# A minibinder for a 2'-5' RNA ligase superfamily protein

The target, a 2'-5' RNA ligase superfamily protein from Actinomycetes: MVQSVELLLDDELDDAVRREWQLLFDAGLPSQARHRGASNRPHVTLAVADDFTDLDARIGTLPVPLFPIRLGPLVVFRGRHATLARLVIPSAELLDAHTAVASLVGTARGVRPHTAPGHWTPHVTLARRMTDDELGSAIELLHSEPGILVGETSALRRWDGDGKVEWLVGHAAQNP

The starting 63-residue binder: MSFREFLRRLLRRLSPIVVRYYVTEEIVDGDGRTIRIAYLYDKNGNPIPIVIVDEDADDDDYD

In silico complex, binder last:
């Protein structure tokens, strides 16, 4: 059960992350590039739960958070299987956007504690389900890439992982 | 597998490029959650900064 709210990146930053996905893929390593779904794109997850029933209308009223964003050093989520990502360098705008979403959905069934305010490690995933050897190879490959990738956020997205459906959400600030 | 065993295995795999390391340990909240930063250095002193989080990432494959 996966329901999420996610920030999308501008085209230039999206392309930069996809290039790193491709580097991993071309080296024979796990990579997000392995996933062929049209909804597979670089993103920052703001909140995850099992169910957002009765919350989608409120999510739709959020302003779309448009601001400069920076991706920094590699981060490893050790868990059951290693996930390699780039850390999003915190900013006031990032933390405000996260708090708005996470607080709104905080009562959702099965809300993930790792996305709650104060507990959140913001990241853009590069590869999942890595062995220790694959992780070492990935770090060796990527450590010479730029230390910081820069761009802007471009959209707020809902992902329904049960139905495999995505849609843009939120209220555009420049719209009437 | 413990964090120290994980780090040892990772450093063994990276031994051609990493000659020195230093790890901080920090508990982020009252739940005992731990975030660690490994500072890895090559023989020329260049840093390879890596953040290690002792939990799963909440991601989907989007297939």
């Amino acid at each position: 059960m996966v329901q999420s709210v996610e920030l999308l990146l501008d085209d230039e930053l999206d392309d930069a992350v996809r290039r790193e996905w491709q580097l991993l893929f071309d080296a024979g390593l796990p990579s997000q590039a392995r996933h062929r779904g049209a909804s597979n794109r670089p993103h920052v997850t703001l909140a995850v739960a099992d169910d957002f029933t009765d919350l989608d209308a409120r999510i739709g009223t959020l302003p779309v958070p448009l601001f400069p964003i920076r991706l920094g050093p590699l981060v490893v989520f050790r868990g059951r299987h290693a996930t390699l990502a780039r850390l999003v360098i915190p900013s006031a705008e990032l933390l405000d956007a996260h708090t708005a979403v996470a607080s709104l959905v905080g009562t959702a069934r099965g809300v993930r504690p790792h996305t709650a305010p104060g507990h959140w490690t913001p990241h853009v995933t590069l590869a999942r389900r890595m062995t220790d050897d694959e992780l070492g190879s990935a770090i060796e490959l990527l450590h010479s890439e730029p230390g910081i990738l820069v761009g802007e956020t471009s959209a707020l997205r809902r992902w329904d992982g049960d139905g495999k459906v995505e849609w843009l959400v939120g209220h555009a600030a420049q719209n009437p | 597998m413990s964090f120290r065993e994980f780090l040892r295995r990772l450093l063994r795999r990276l031994s051609p490029i990493v000659v020195r390391y230093y790890v901080t340990e920090e508990i982020v909240d009252g739940d005992g959650r731990t975030i660690r930063i490994a500072y890895l250095y090559d023989k020329n002193g260049n840093p390879i900064p890596i953040v290690i989080v002792d939990e799963d990432a909440d991601d989907d494959d989007y297939d």

The binder's helix lies against the target's helical surface from Asp132 to His143. A binder strand pairs with target residues Leu74 to Arg78, and an acidic tail reaches toward target His43 and Arg128.

All structures and binding changes here are computed, not measured. Each step makes substitutions in the current lead, the best binder so far.

## The helix and the tail

Step 1. Binder Arg13 forms a salt bridge with target Glu140, and binder Asp54 another with target Arg78. Does binding rise after Arg13Tyr and Asp54Ala?

Prediction: No, it falls sharply. No reliable pose emerges; losing both charge pairs may be responsible.

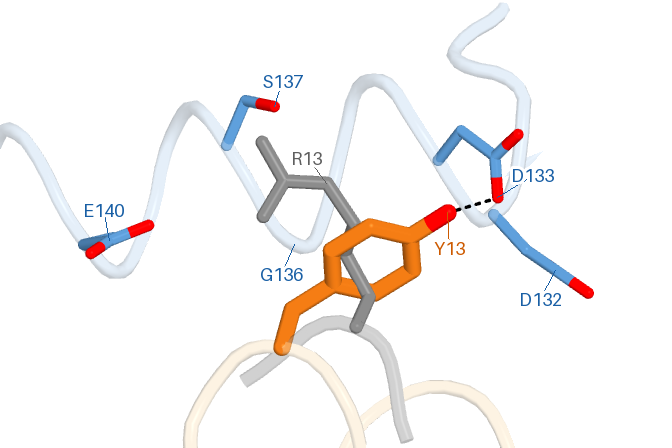
Arg13Tyr near target Ser137 and Glu140, with the old side chain gray, the new one orange and target residues blue. Each close-up shows one of several predicted models, with close polar atoms joined by dashes; a bond that most other predictions lack is treated as absent in the text.

Step 2. Binder Phe6 rests against target Arg78, Asp132 and Leu135, and binder Ala57 against target Phe77 and Thr83. Will the target be bound less tightly after Phe6Tyr and Ala57Tyr?

Prediction: Yes, less tightly. The binder cannot be placed with confidence, so the added hydroxyl at 6 and the bulk at 57 both remain suspects.

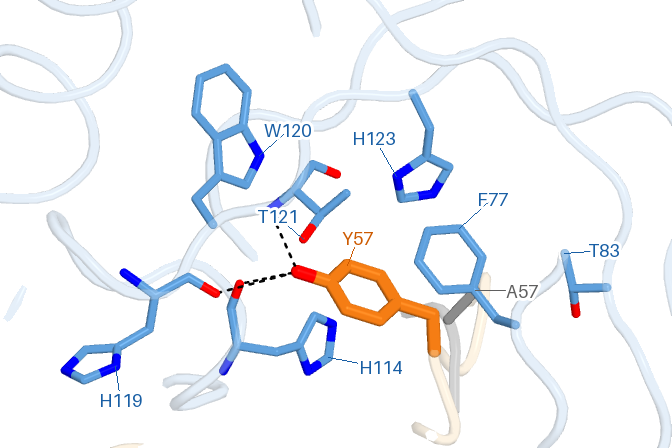
Ala57Tyr near target Phe77 and Thr83.

Step 3. Binder Phe6 has those same partners, while binder Asp56 hydrogen-bonds to the backbone of target Arg80. Is Phe6Glu with Asp56Gln a downgrade?

Prediction: Yes, a large downgrade, with no dependable pose. A carboxylate probably suits neither oily Leu135 nor acidic Asp132 on the target.

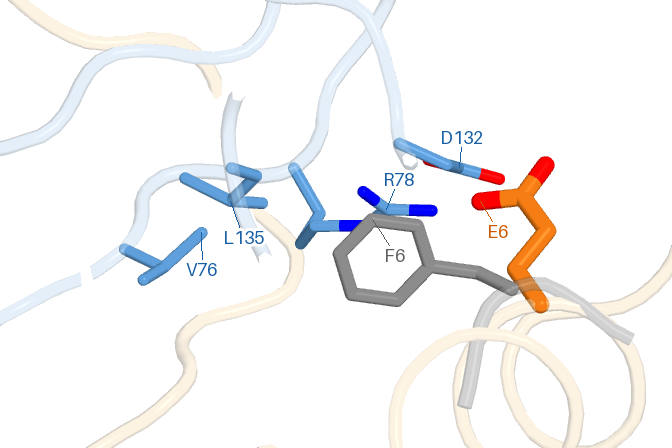
Phe6Glu beside target Arg78, Asp132 and Leu135.

Step 4. Besides Phe6 on its patch, the starting binder has Ile48 against target His143, and Asp63 hydrogen-bonded to target His35 and Arg36. Do Phe6Trp, Ile48Leu and Asp63Tyr make it stickier?

Prediction: Yes, stickier, and this becomes the current lead. Trp6 keeps the old partners and adds a hydrogen bond to target Asp132, while Leu48 only grazes target His143. The pose shifts: Tyr63 lies against target Val2 and Val48, its backbone bonding to target Thr45, His123 and Thr125. Both aromatics plausibly bury more surface, though neither can be credited alone.

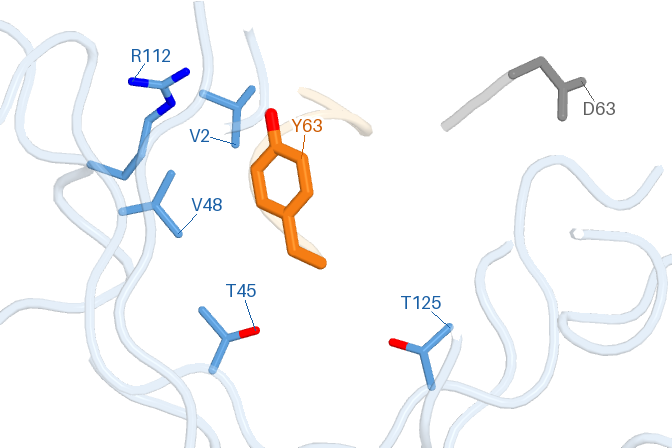
Asp63Tyr near target Val2, Thr45 and Val48, with the old binder overlaid on the new pose.

Step 5. Binder Arg13 bonds to target Ser137 and Glu140, and binder Asp61 touches target His114. Is binding enhanced by Arg13Tyr with Asp61Pro?

Prediction: No, diminished. In a shifted pose, Tyr13 meets target Asp132 and Asp133, and Pro61 only brushes the area around target His43. Tyrosine cannot replace the salt bridge, and proline may constrain the tail.

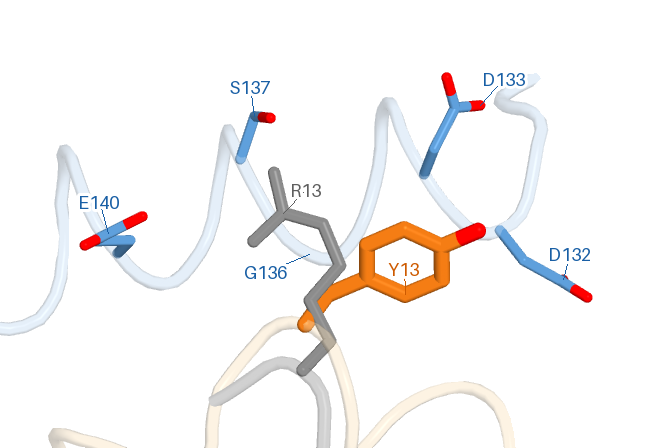
Arg13Tyr among target Asp132, Asp133 and Glu140.

## The loops and the paired strand

Step 6. Binder Ile17 touches target Glu140 and His143, and binder Ile52 touches target Val76. Do Ile17Val and Ile52Val help or harm binding?

Prediction: They harm it. Val52 keeps its partner, but Val17 has no lasting contact, suggesting that the shorter side chain cannot reach.

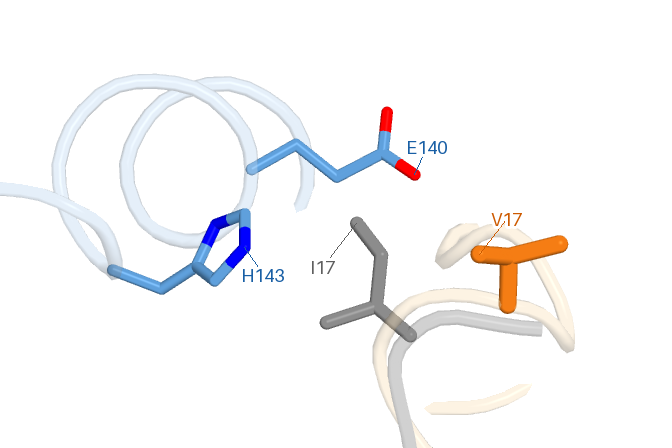
Ile17Val beside target Glu140 and His143.

Step 7. Binder Trp6 covers target Arg78, Asp132 and Leu135, while binder Asp59 hydrogen-bonds to target His81. Does binding rise after Trp6Ala and Asp59Gly?

Prediction: No, it falls steeply, leaving no trustworthy pose. Removing the large ring probably uncovers its patch, and glycine may also loosen the tail.

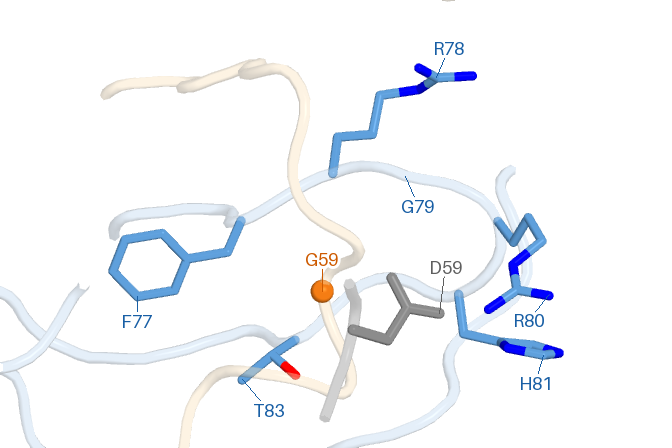
Asp59Gly near target Arg80 and His81.

Step 8. Binder loop residues Pro16 and Asp31 have no consistent target contact. Will the target be bound less tightly after Pro16Ser and Asp31Leu?

Prediction: No, more tightly, and both are kept. Ser16 hydrogen-bonds to target Glu140 through backbone and side chain, while Leu31 settles against target His119. Serine offers donors that proline lacks, and leucine a nonpolar surface for the ring; either could explain the gain.

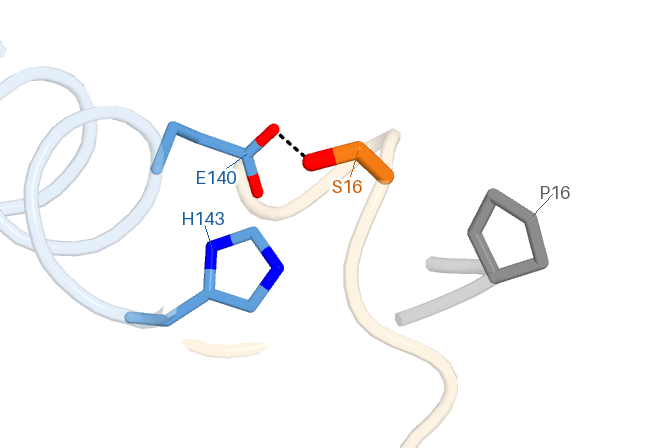
Pro16Ser near target Glu140 and His143, with the old binder overlaid on the new pose.

Step 9. Binder Asp54 pairs with target Arg78, and binder Asp59 bonds to target Arg80 and His81. Should Asp54Ile with Asp59Ser count as a downgrade?

Prediction: No, an upgrade, and both join the current lead. Ile54 contacts target Phe77 and Thr121 and makes backbone bonds with target Val76 and Arg78. Binder Val53 originally made those bonds, so the strand appears to have slipped register. Isoleucine, branched and nonpolar, likely suits both the strand and its neighbours, though Ser59, which skims target His81 and Thr83, may contribute.

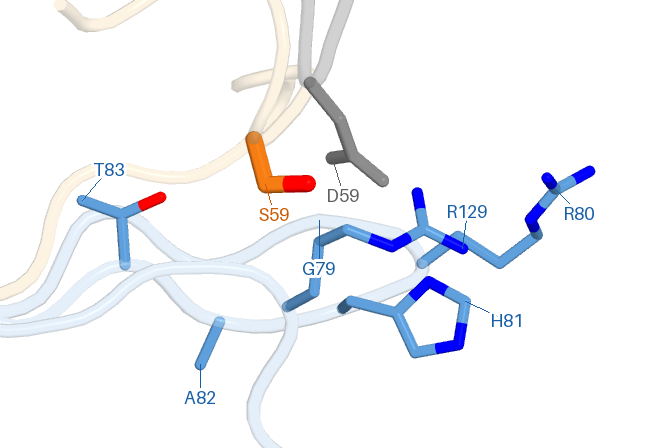
Asp59Ser near target Arg80, His81 and Thr83.

Step 10. Arg20 and Arg36 sit on other binder strands, without persistent target contacts. Do Arg20Ala and Arg36Tyr make the binder stickier?

Prediction: Yes, stickier, and both carry forward. Neither new residue engages the target. Binder Trp6 gains contact with target Ile139, but the contacts offer no direct explanation.

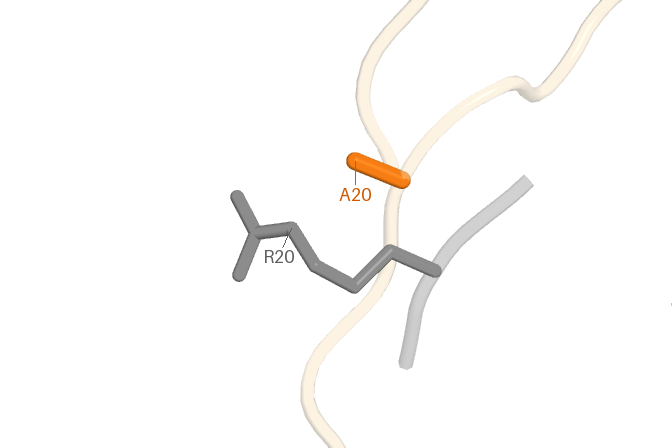
Arg20Ala, with no target residue near enough to draw.

## The tail and neighbouring contacts

Step 11. Binder Tyr62 nestles among target Phe77, His114 and His123, and binder Tyr63 against target Val2, Val48 and Arg128. Is binding enhanced by Tyr62Lys and Tyr63Met?

Prediction: No, greatly diminished. Lys62 scarcely reaches target Arg128, and Met63 lies against target His43 and Trp159. Lost aromatic packing is the likely cost, perhaps compounded by placing lysine near another positive charge.

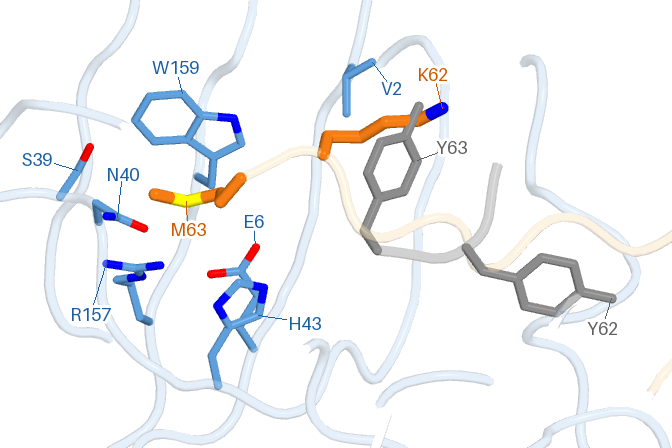
Tyr62Lys and Tyr63Met near target His43 and Trp159, with the old binder overlaid on the new pose.

Step 12. Binder Leu31 now spans target Pro113, His114 and His119, and the backbone of binder Asp61 bonds to that same His114. Do Leu31Ala and Asp61Tyr help or harm binding?

Prediction: They harm it badly. Ala31 retains only target His119, and Tyr61 hardly meets target His114. Alanine seems too small to span the patch, while tyrosine may displace the tail.

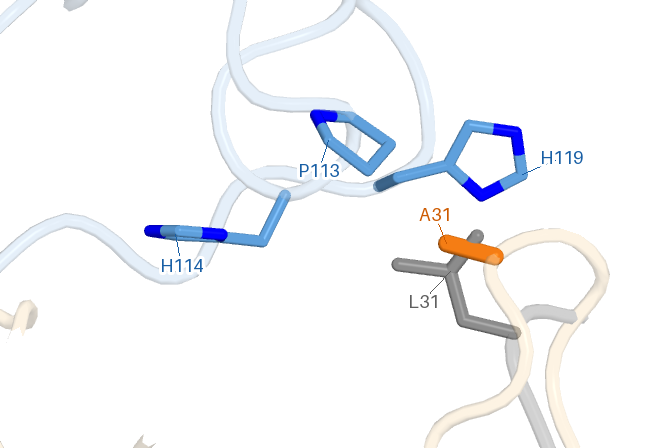
Leu31Ala beside target Pro113, His114 and His119.

Step 13. Binder Asp56 shares a backbone bond with target Arg78, and binder Tyr62 sits among the target's aromatic rings. Does binding rise after Asp56Glu and Tyr62Phe?

Prediction: No, it falls a long way. Glu56 preserves the backbone bond, but Phe62 keeps only target His114. The tyrosine hydroxyl may help seat the ring, although this step does not isolate it.

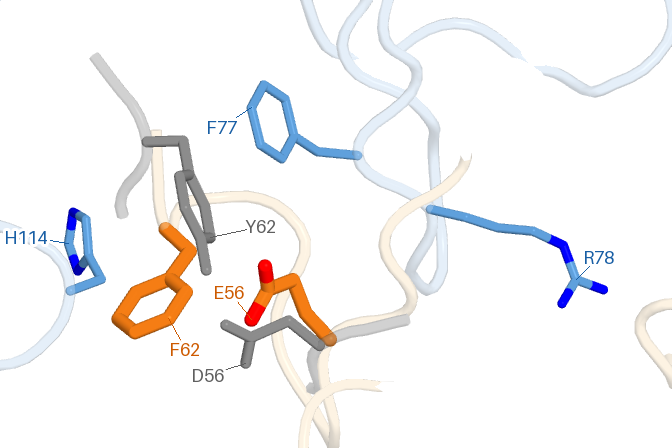
Tyr62Phe and Asp56Glu near target Phe77, Arg78 and His114, with the old binder overlaid on the new pose.

## Across the strand, loops and helix

Step 14. Binder Ile54 lies against target Val75, Phe77 and Thr121, binder Asp61 bonds to target His114, and binder Asn44 has no regular partner. Will the target be bound less tightly after Asn44Asp, Ile54Val and Asp61Tyr?

Prediction: Yes, far less tightly. Val54 touches only target Arg78 and lacks the backbone pairing, Tyr61 grazes target Arg112, and Asp44 remains unengaged. Weaker strand pairing is a plausible cause, but Asp61Tyr also accompanied the loss in step 12.

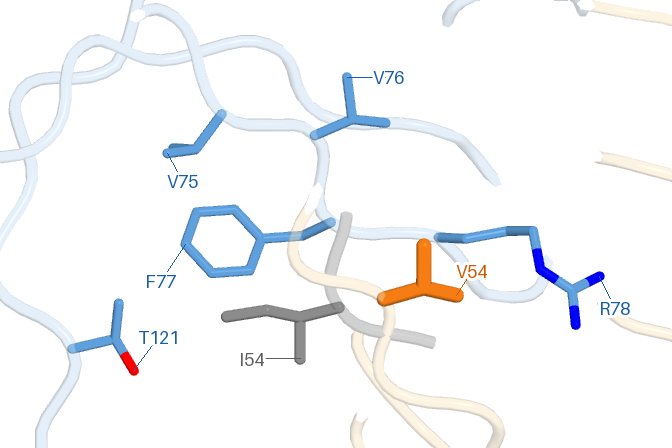
Ile54Val near target Val75, Phe77 and Arg78.

Step 15. Binder Ile17 touches target His143, while binder Ile54 pairs with the target strand. Is Ile17Ser with Ile54Asp a downgrade from the current lead?

Prediction: Yes, a severe one. The pose shifts and Ser17 loses contact. Asp54 regains its salt bridge to target Arg78, which apparently cannot repay the lost packing and backbone bonds.

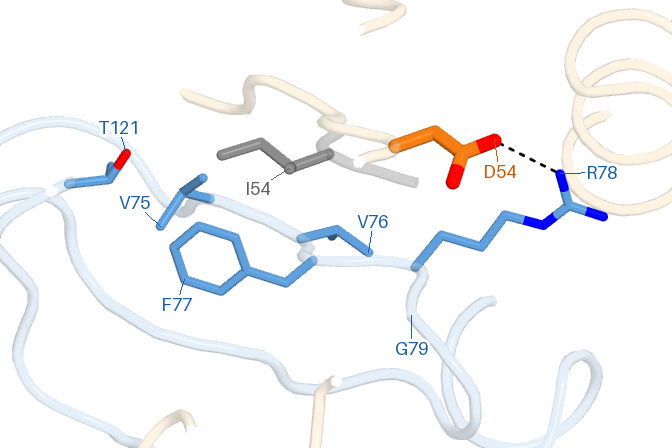
Ile54Asp beside target Phe77, Arg78 and Thr121.

Step 16. Binder Leu31 covers target Pro113, His114 and His119, and binder Asp56 bonds to the backbone of target Arg78. Do Leu31Ser and Asp56Asn make the binder stickier?

Prediction: No, much less sticky. Ser31 leaves the patch, and Asn56 only brushes target Arg78. As with alanine, missing nonpolar bulk at 31 may matter, alongside the lost backbone bond.

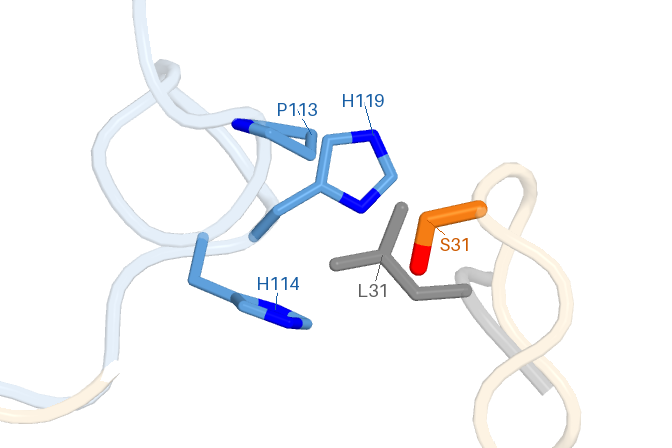
Leu31Ser near target Pro113, His114 and His119.

Step 17. Binder Arg13 bonds to target Ser137 and Glu140, and binder Tyr62 contacts target Phe77, His114 and His123. Is binding enhanced by Arg13Ser and Tyr62Leu?

Prediction: No, strongly diminished. Ser13 makes only glancing contact with target Gly136 and Glu140, as Leu62 does with target His114. Serine lacks arginine's reach and charge, and leucine has no flat ring, so both sites probably suffer.

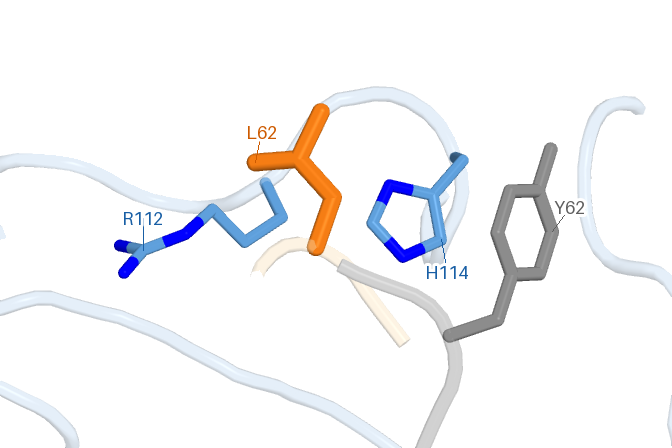
Tyr62Leu near target Arg112 and His114, with the old binder overlaid on the new pose.

## The whole interface

The best design comes from step 10 and is predicted to bind far better than the start. It carries Phe6Trp, Pro16Ser, Arg20Ala, Asp31Leu, Arg36Tyr, Ile48Leu, Asp54Ile, Asp59Ser and Asp63Tyr.

Its sequence: MSFREWLRRLLRRLSSIVVAYYVTEEIVDGLGRTIYIAYLYDKNGNPLPIVIVIEDADSDDYY

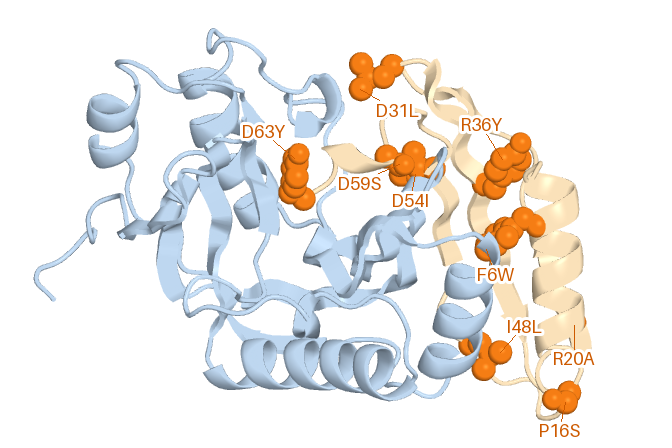
The final complex, with the target pale blue, the binder pale orange and side chains that differ from the start as orange spheres.

What does this target want? Because substitutions always came in groups, each preference is an inference. Along the binder's helix, the predictions favor tryptophan at 6 against target Arg78, Leu135 and Ile139, and arginine at 13 reaching target Glu140. In the loops, they favor sizeable nonpolar side chains: isoleucine at 17 for target His143, and leucine at 31 for target Pro113, His114 and His119.

On the strand, they favor backbone pairing through binder positions 50, 52, 54 and 56, with isoleucine at 54 even at the cost of a salt bridge there. In the tail, they favor tyrosine at 62 among the target's rings and at 63 against its valines. They argue against shrinking these anchors, putting acid at 6, or placing proline or tyrosine at 61. Even conservative changes, such as isoleucine to valine or tyrosine to phenylalanine, appear only in designs expected to bind more weakly.